# Shaping a nanobody's loops against ParB

The target is the chromosome partitioning protein ParB from Cellvibrio sp., possibly a single domain of it. The binder is a 126-residue nanobody, numbered sequentially rather than by an antibody scheme.

Target sequence: MIVEKPWAFDDDQTITIGERKYNVHAAIFMAEKLPVKNLELEEMYIEYRAPCKDNFRDFIAHIKLVNDADLSYPIILNENGALIDGKHRLAKAILEGRKTILAKRFVKEPASIWRYAE

Starting design: DVQLVESGGGLVQAGGSLRVSCAASGRTDGLVAMGWFRQAPGKEREFVAAIKGVLASTYYADSVKGRFTISRDSAKNTVYLQMNSLKPEDTAVYYCAARTSDRSGDVVLEDAYDYWGQGTQVTVSS

Modelled complex:
């Protein structure tokens, strides 16, 4: 993304999981050195929130993102196993009938990737 | 920590139906599975049903297959057990259980679950 203003934590994509608000781009960057594991989809967490808004254009946009997803890039999980990044890759793996997905999981999350949610 | 609260138990005549609920609260990120166990008087607690993983795969004890249906409402962090064609032998305290970060054990085993509710009584009269 090209940004005309100075970067700030909330200018990037964020996701709130529990009391932590994650900067997704920072998490991707810090996850680069984490080991890749092949996770069984049936052993992933049961909580799954759909990203769609209540409009048809947004629904179609997410279908395209699923179709365009590249499963060679691991999804990123927080230290509890919840998804920080990779919803469209996860959706694609499910639609293709795969049993596993490539994943990276933080053991201890660096302070640079999250802040307390307000 | 995860808190589990069961509700919906009660008295029902044989052949009837009842729906029990289990609401999860607290640190629910990373929940892998939720399930139902039951304990009849003088018997050991036994597996009833479970729902697991991102595909919400369902598992049932043979004694309840075709009569009970487990389902989940992710918006409410709630799991339901719809019990149809109830028999007197279904009389028990029904316990909700949840698995978080551990990935060991078959969902039919009690040791596969980290957290337990207090139970709700289901009584099926003949």
């Amino acid at each position: 993304m090209i940004v005309e203003k100075p970067w700030a934590f909330d200018d990037d994509q964020t996701i709130t999981i529990g009391e932590r608000k994650y900067n997704v781009h920072a998490a991707i960057f810090m996850a680069e050195k984490l080991p890749v594991k092949n996770l069984e989809l049936e052993e992933m967490y049961i909580e799954y929130r759909a990203p769609c808004k209540d409009n048809f254009r947004d629904f179609i946009a997410h279908i395209k993102l699923v179709n365009d997803a590249d499963l060679s890039y691991p999804i990123i999980l927080n230290e509890n196993g919840a998804l920080i990044d990779g919803k469209h890759r996860l959706a694609k793996a499910i639609l293709e009938g795969r049993k596993t997905i490539l994943a990276k999981r933080f053991v201890k999350e660096p302070a640079s990737i999250w802040r307390y949610a307000e | 920590d995860v808190q589990l609260v069961e509700s919906g138990g009660g008295l029902v005549q044989a052949g009837g139906s009842l729906r029990v609920s289990c609401a999860a609260s607290g640190r629910t990120d990373g929940l892998v599975a939720m399930g139902w166990f039951r304990q009849a008087p003088g018997k050991e607690r036994e597996f009833v049903a479970a729902i697991k993983g991102v595909l919400a795969s369902t598992y049932y004890a043979d004694s309840v297959k075709g009569r009970f249906t487990i389902s989940r409402d992710s918006a409410k962090n709630t799991v339901y057990l719809q019990m149809n064609s109830l028999k007197p032998e279904d009389t028990a305290v029904y316990y909700c259980a949840a698995r978080t970060s551990d990935r060991s054990g078959d969902v039919v085993l009690e040791d596969a679950y980290d957290y337990w509710g207090q139970g709700t009584q289901v009584t099926v009269s003949s």

Every structure and binding verdict here comes from computation, not experiment.

The starting design sits mainly against a target loop running from L41 to I46. In the binder's CDR2, K52 forms a salt bridge with target E43, while S57 and Y59 hydrogen-bond to target E42. Binder V54 rests against the target's L41, M44, Y48, L90 and I94. In CDR1, D29 reaches target I17 and N80, and L31 makes a backbone hydrogen bond with target I46.

Each trial is compared with the best design so far, the incumbent. All swaps are in the binder.

## G53L

For this binder, G53L is predicted to hinder binding. In CDR2, G53 only grazes target L41, E42 and M44 through I46. With leucine, the complex cannot be placed reliably, perhaps because a branched, nonpolar side chain fits poorly so near the target's backbone. Glycine stays.

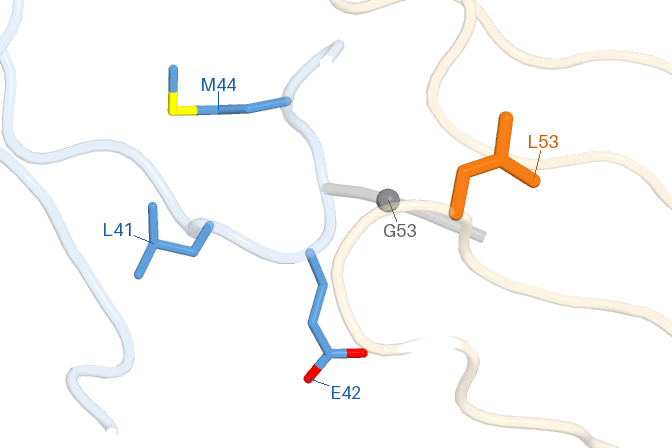
G53L near target L41, E42 and M44, with the old side chain gray, the new one orange and target residues blue. These views use one predicted model apiece and draw its polar contacts as dashes; the text counts only contacts that most of the models share.

## G53N

Status of G53N: predicted affinity improves over the incumbent. Asparagine lies against target Y45 and hydrogen-bonds to the backbone of target I46, which binder L31 and I51 release. Since leucine is similar in size, the polar amide is the likely advantage. This variant becomes the incumbent.

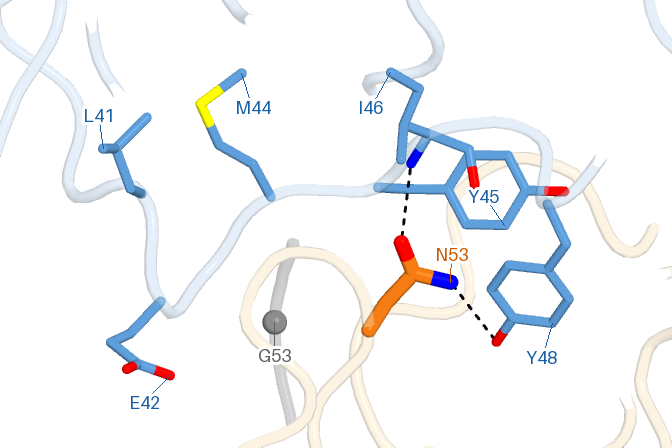
G53N with target L41, E42, M44, Y45, I46 and Y48.

## L31F

L31F probably leaves the binder holding the target about as tightly, according to the prediction. Both side chains at this CDR1 position merely brush target Y45, so the ring finds little to do. Binder R27 gains contact with target R20 and Y22, while binder V54 loses target I94. Leucine stays.

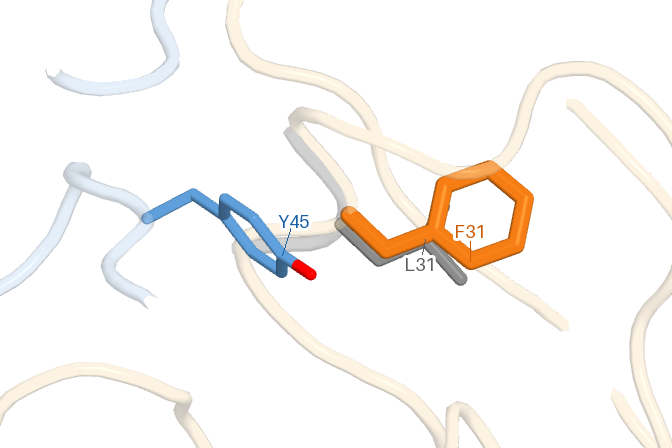
L31F beside target Y45.

## K52R/V54L

In models of the complex, the K52R/V54L variant binds more favorably than the incumbent. R52 keeps lysine's salt bridge to target E43 and adds a salt bridge and a backbone hydrogen bond to target E42. L54 gives up target Y45 but reaches L41 and L90, alongside M44, I46 and I94.

Arginine's broad charged tip suits neighboring acids, and leucine extends further across the hydrophobic patch. Their separate contributions are unknown, and both are carried forward.

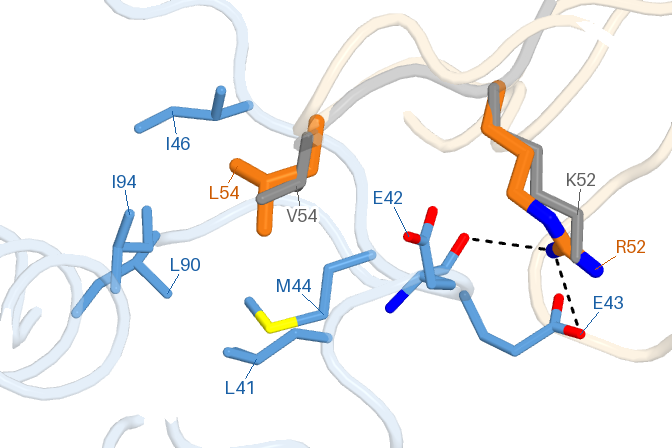
K52R/V54L among target L41, E42, E43, M44, I46, L90 and I94.

## N53G

Computationally, the N53G variant looks like a far worse binder than the incumbent. Reverting to glycine removes the side chain that meets target Y45 and the I46 backbone, and no dependable arrangement emerges. R52 and L54 apparently cannot compensate, so asparagine stays.

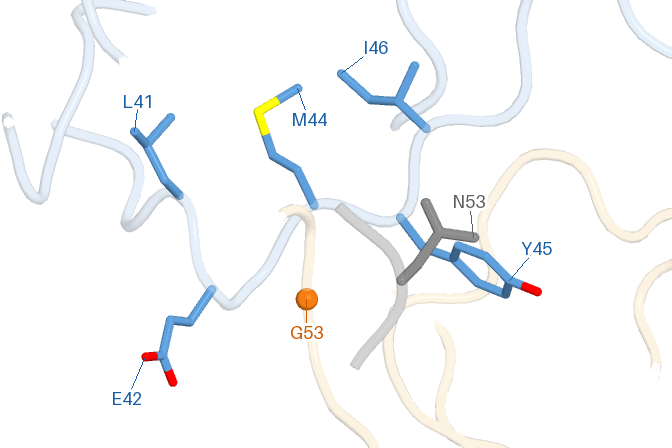
N53G against target L41, E42, M44, Y45 and I46.

## L54W/S57K

For this binder, L54W/S57K is expected to hinder binding. W54 touches target E42 but loses M44 and L90, and neighboring binder L55 loses target I94. Also in CDR2, K57 replaces serine's hydrogen bond to target E42 with a salt bridge. Tryptophan may be too bulky for the patch, though neither swap can be blamed alone. Both are dropped.

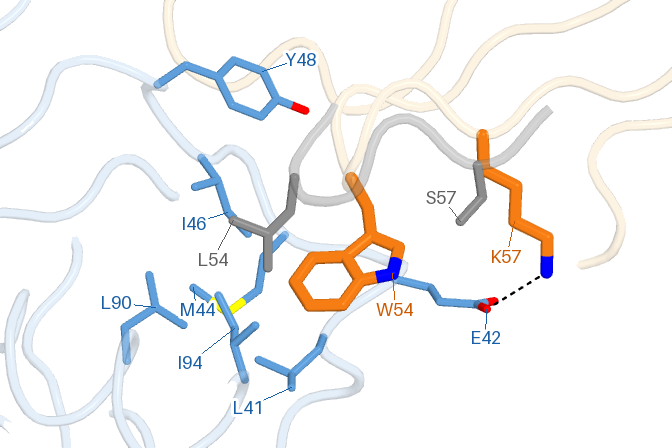
L54W/S57K with target L41, E42, M44, I46, Y48, L90 and I94.

## N53G/S101A

Status of N53G/S101A: predicted affinity falls far below the incumbent's. G53 makes a backbone hydrogen bond with target E42 in place of asparagine's contacts with Y45 and I46. In CDR3, S101 loses its hydrogen bond to the backbone of target N80, and the A101 backbone bonds to target R105. N53G alone was already very costly and could account for this result. The incumbent stands.

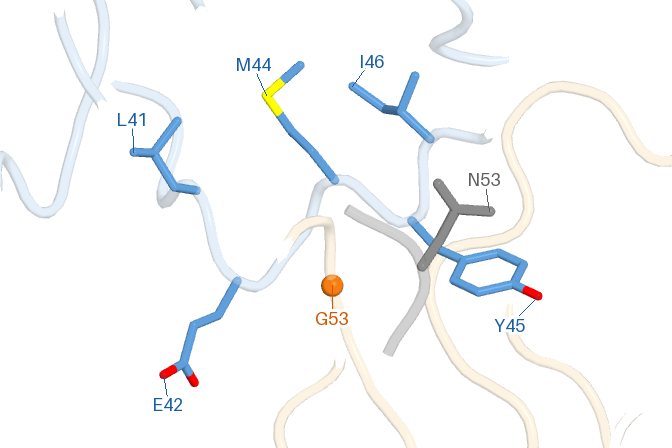
The N53G swap with target L41, E42, M44, Y45 and I46.

## L54M

L54M probably leaves the modelled binder attached about as tightly. Methionine keeps target L41, M44, I46 and L90, trading I94 for Y45. A flexible hydrophobic chain of similar size seems to cover the patch comparably. Leucine is retained.

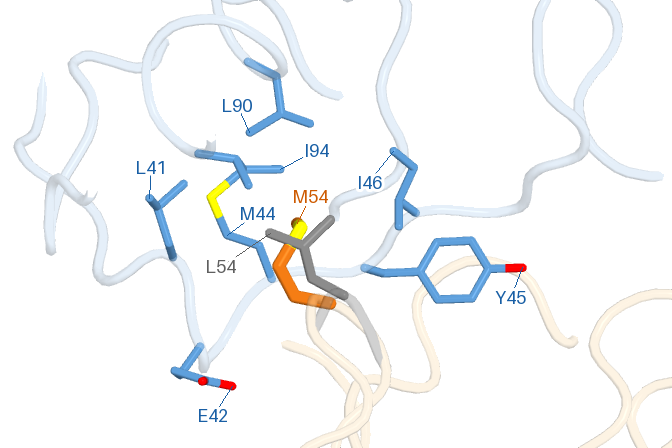
L54M among target L41, E42, M44, Y45, I46, L90 and I94.

## G30D

In models of the complex, the G30D variant binds far less favorably than the incumbent. G30, in CDR1, skims target Y45, N80 and A82, whereas the aspartate variant has no convincing placement. Crowding, an added charge beside binder D29 or lost backbone freedom could each be responsible. Glycine stays.

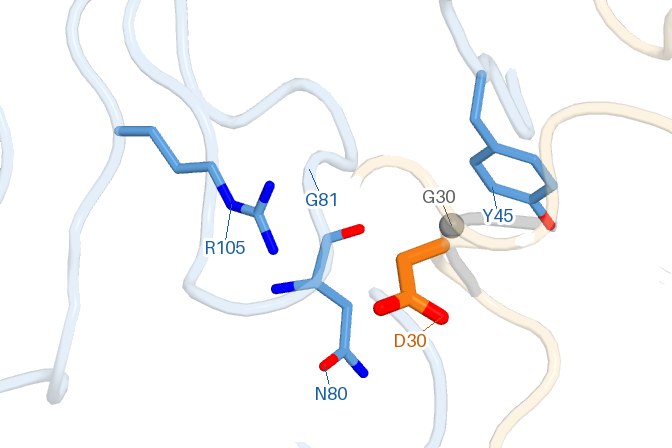
G30D laid onto the incumbent's pose, near target Y45, N80, G81 and R105.

## S101A

The S101A variant looks, by prediction, like a better binder than the incumbent. Serine's hydrogen bond to the backbone of target N80 disappears, and alanine makes only glancing contact with target N80, G81 and R105. The contacts do not explain the gain, but the result suggests that N53G caused the earlier pair's decline. A101 is carried forward.

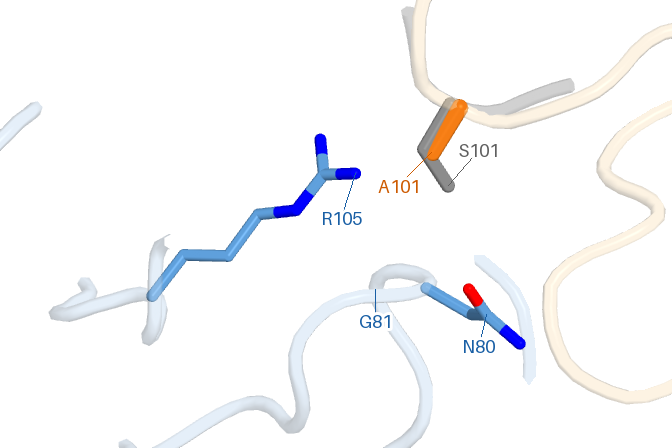
S101A beside target N80, G81 and R105.

## R52G

For this binder, R52G is predicted to hinder binding severely. Glycine cannot reproduce arginine's salt bridge to target E43 or its hydrogen bond to the E42 backbone, and the binder's position becomes uncertain. A long, positive side chain appears to anchor CDR2 at these acids. Arginine stays.

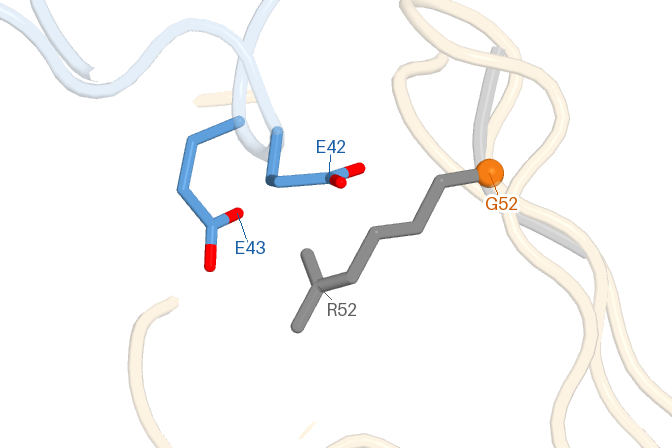
R52G laid onto the incumbent's pose, with target E42 and E43.

## A101L/D102Q

Status of A101L/D102Q: computed affinity is greatly diminished versus the incumbent. L101 presses against target E43 and R105, charged partners ill suited to leucine. Next door in CDR3, D102 had a salt bridge to target R105, but Q102 makes no lasting contact. Either change could be costly, and neither is kept.

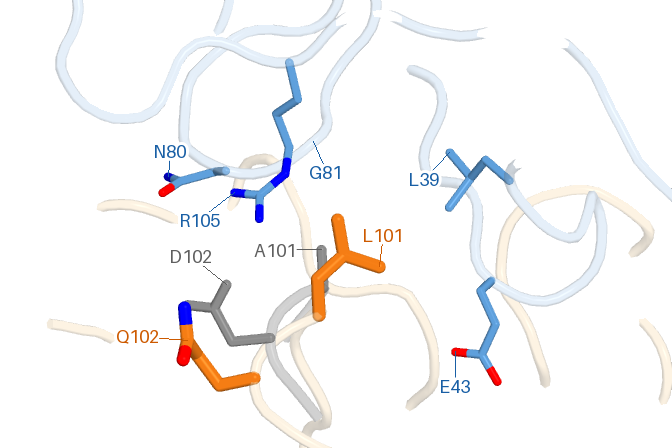
A101L/D102Q with target L39, E43, N80, G81 and R105.

## V32D

V32D probably leaves the binder holding the target much less tightly in the model. V32, in CDR1, nestles against target E43 and M44, and with aspartate no trustworthy complex is found. Placing a negative charge beside a glutamate and a methionine plausibly brings repulsion while sacrificing nonpolar contact. Valine stays.

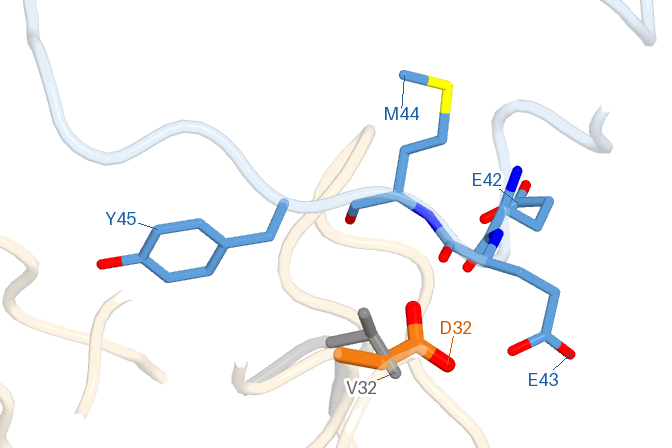
V32D laid onto the incumbent's pose, beside target E42, E43, M44 and Y45.

## D29N

In models of the complex, the D29N variant binds far less favorably than the incumbent. D29 hydrogen-bonds to target N78 and N80. Asparagine loses those bonds, keeping target I17 and touching Y45 instead. Binder L54 also loses a backbone hydrogen bond with target M44. The target's amides seem to prefer a charged acceptor over a neutral one of similar shape. Aspartate stays.

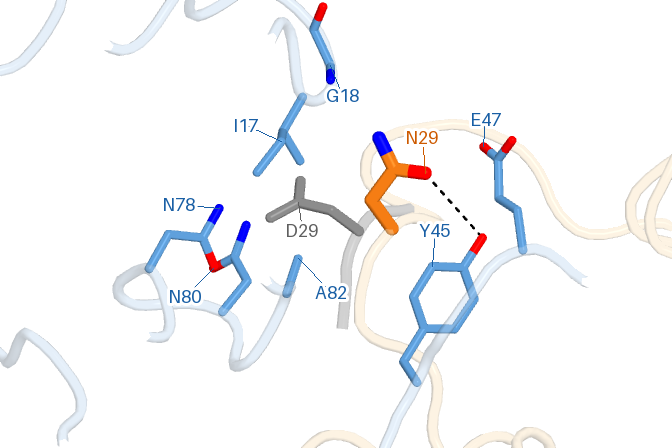
D29N near target I17, G18, Y45, E47, N78, N80 and A82.

## D102N

The D102N variant looks like a worse binder than the incumbent in the prediction. The salt bridge to target R105 becomes a neutral hydrogen bond, and binder R27 loses contact with target R20. Because the side chain's shape hardly changes, the missing charge is the likeliest cause. Aspartate is kept.

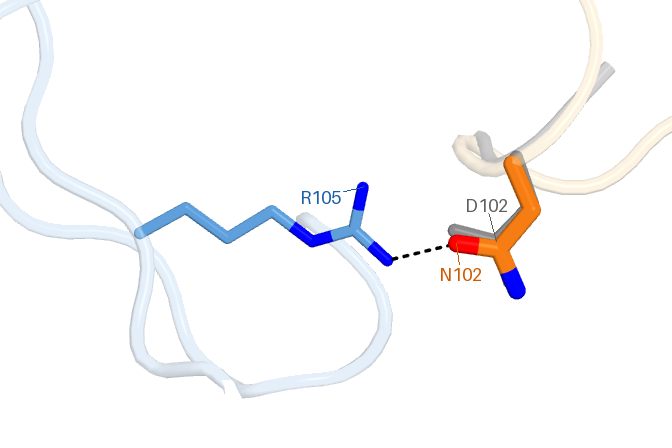
D102N beside target R105.

## The final design

The best design carries K52R, G53N, V54L and S101A. It is predicted to bind far better than the start, with moderate confidence in its modelled interface.

Final sequence: DVQLVESGGGLVQAGGSLRVSCAASGRTDGLVAMGWFRQAPGKEREFVAAIRNLLASTYYADSVKGRFTISRDSAKNTVYLQMNSLKPEDTAVYYCAARTADRSGDVVLEDAYDYWGQGTQVTVSS

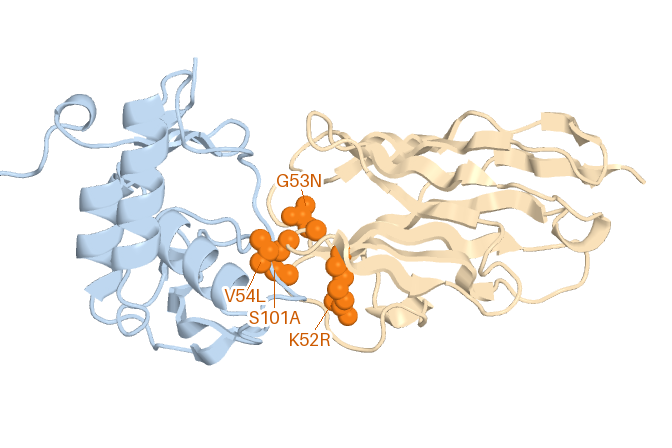
The final complex, with the target pale blue, the binder pale orange and side chains that differ from the start as orange spheres.

## What this target wants

The predictions favor a CDR2 matched closely to the target's L41 to I46 loop. Binder position 52 calls for a long, positive side chain at target E42 and E43, and position 53 for an asparagine that bonds to the target's I46 backbone. Position 54 suits a medium hydrophobic residue, leucine or methionine, against target L41, M44, I46 and L90.

Around this core, they favor aspartate at binder position 29 for target N78 and N80, and at 102 for target R105. Glycine at 30, valine at 32 and alanine at 101 complete the fit, while 31 accepts leucine or phenylalanine.

The modelled results argue against glycine at 52 or 53, leucine at 53, aspartate at 30 or 32, and neutralizing D29 or D102. Bulk at 54 or 101 is also suspect, although it was tried only alongside other swaps.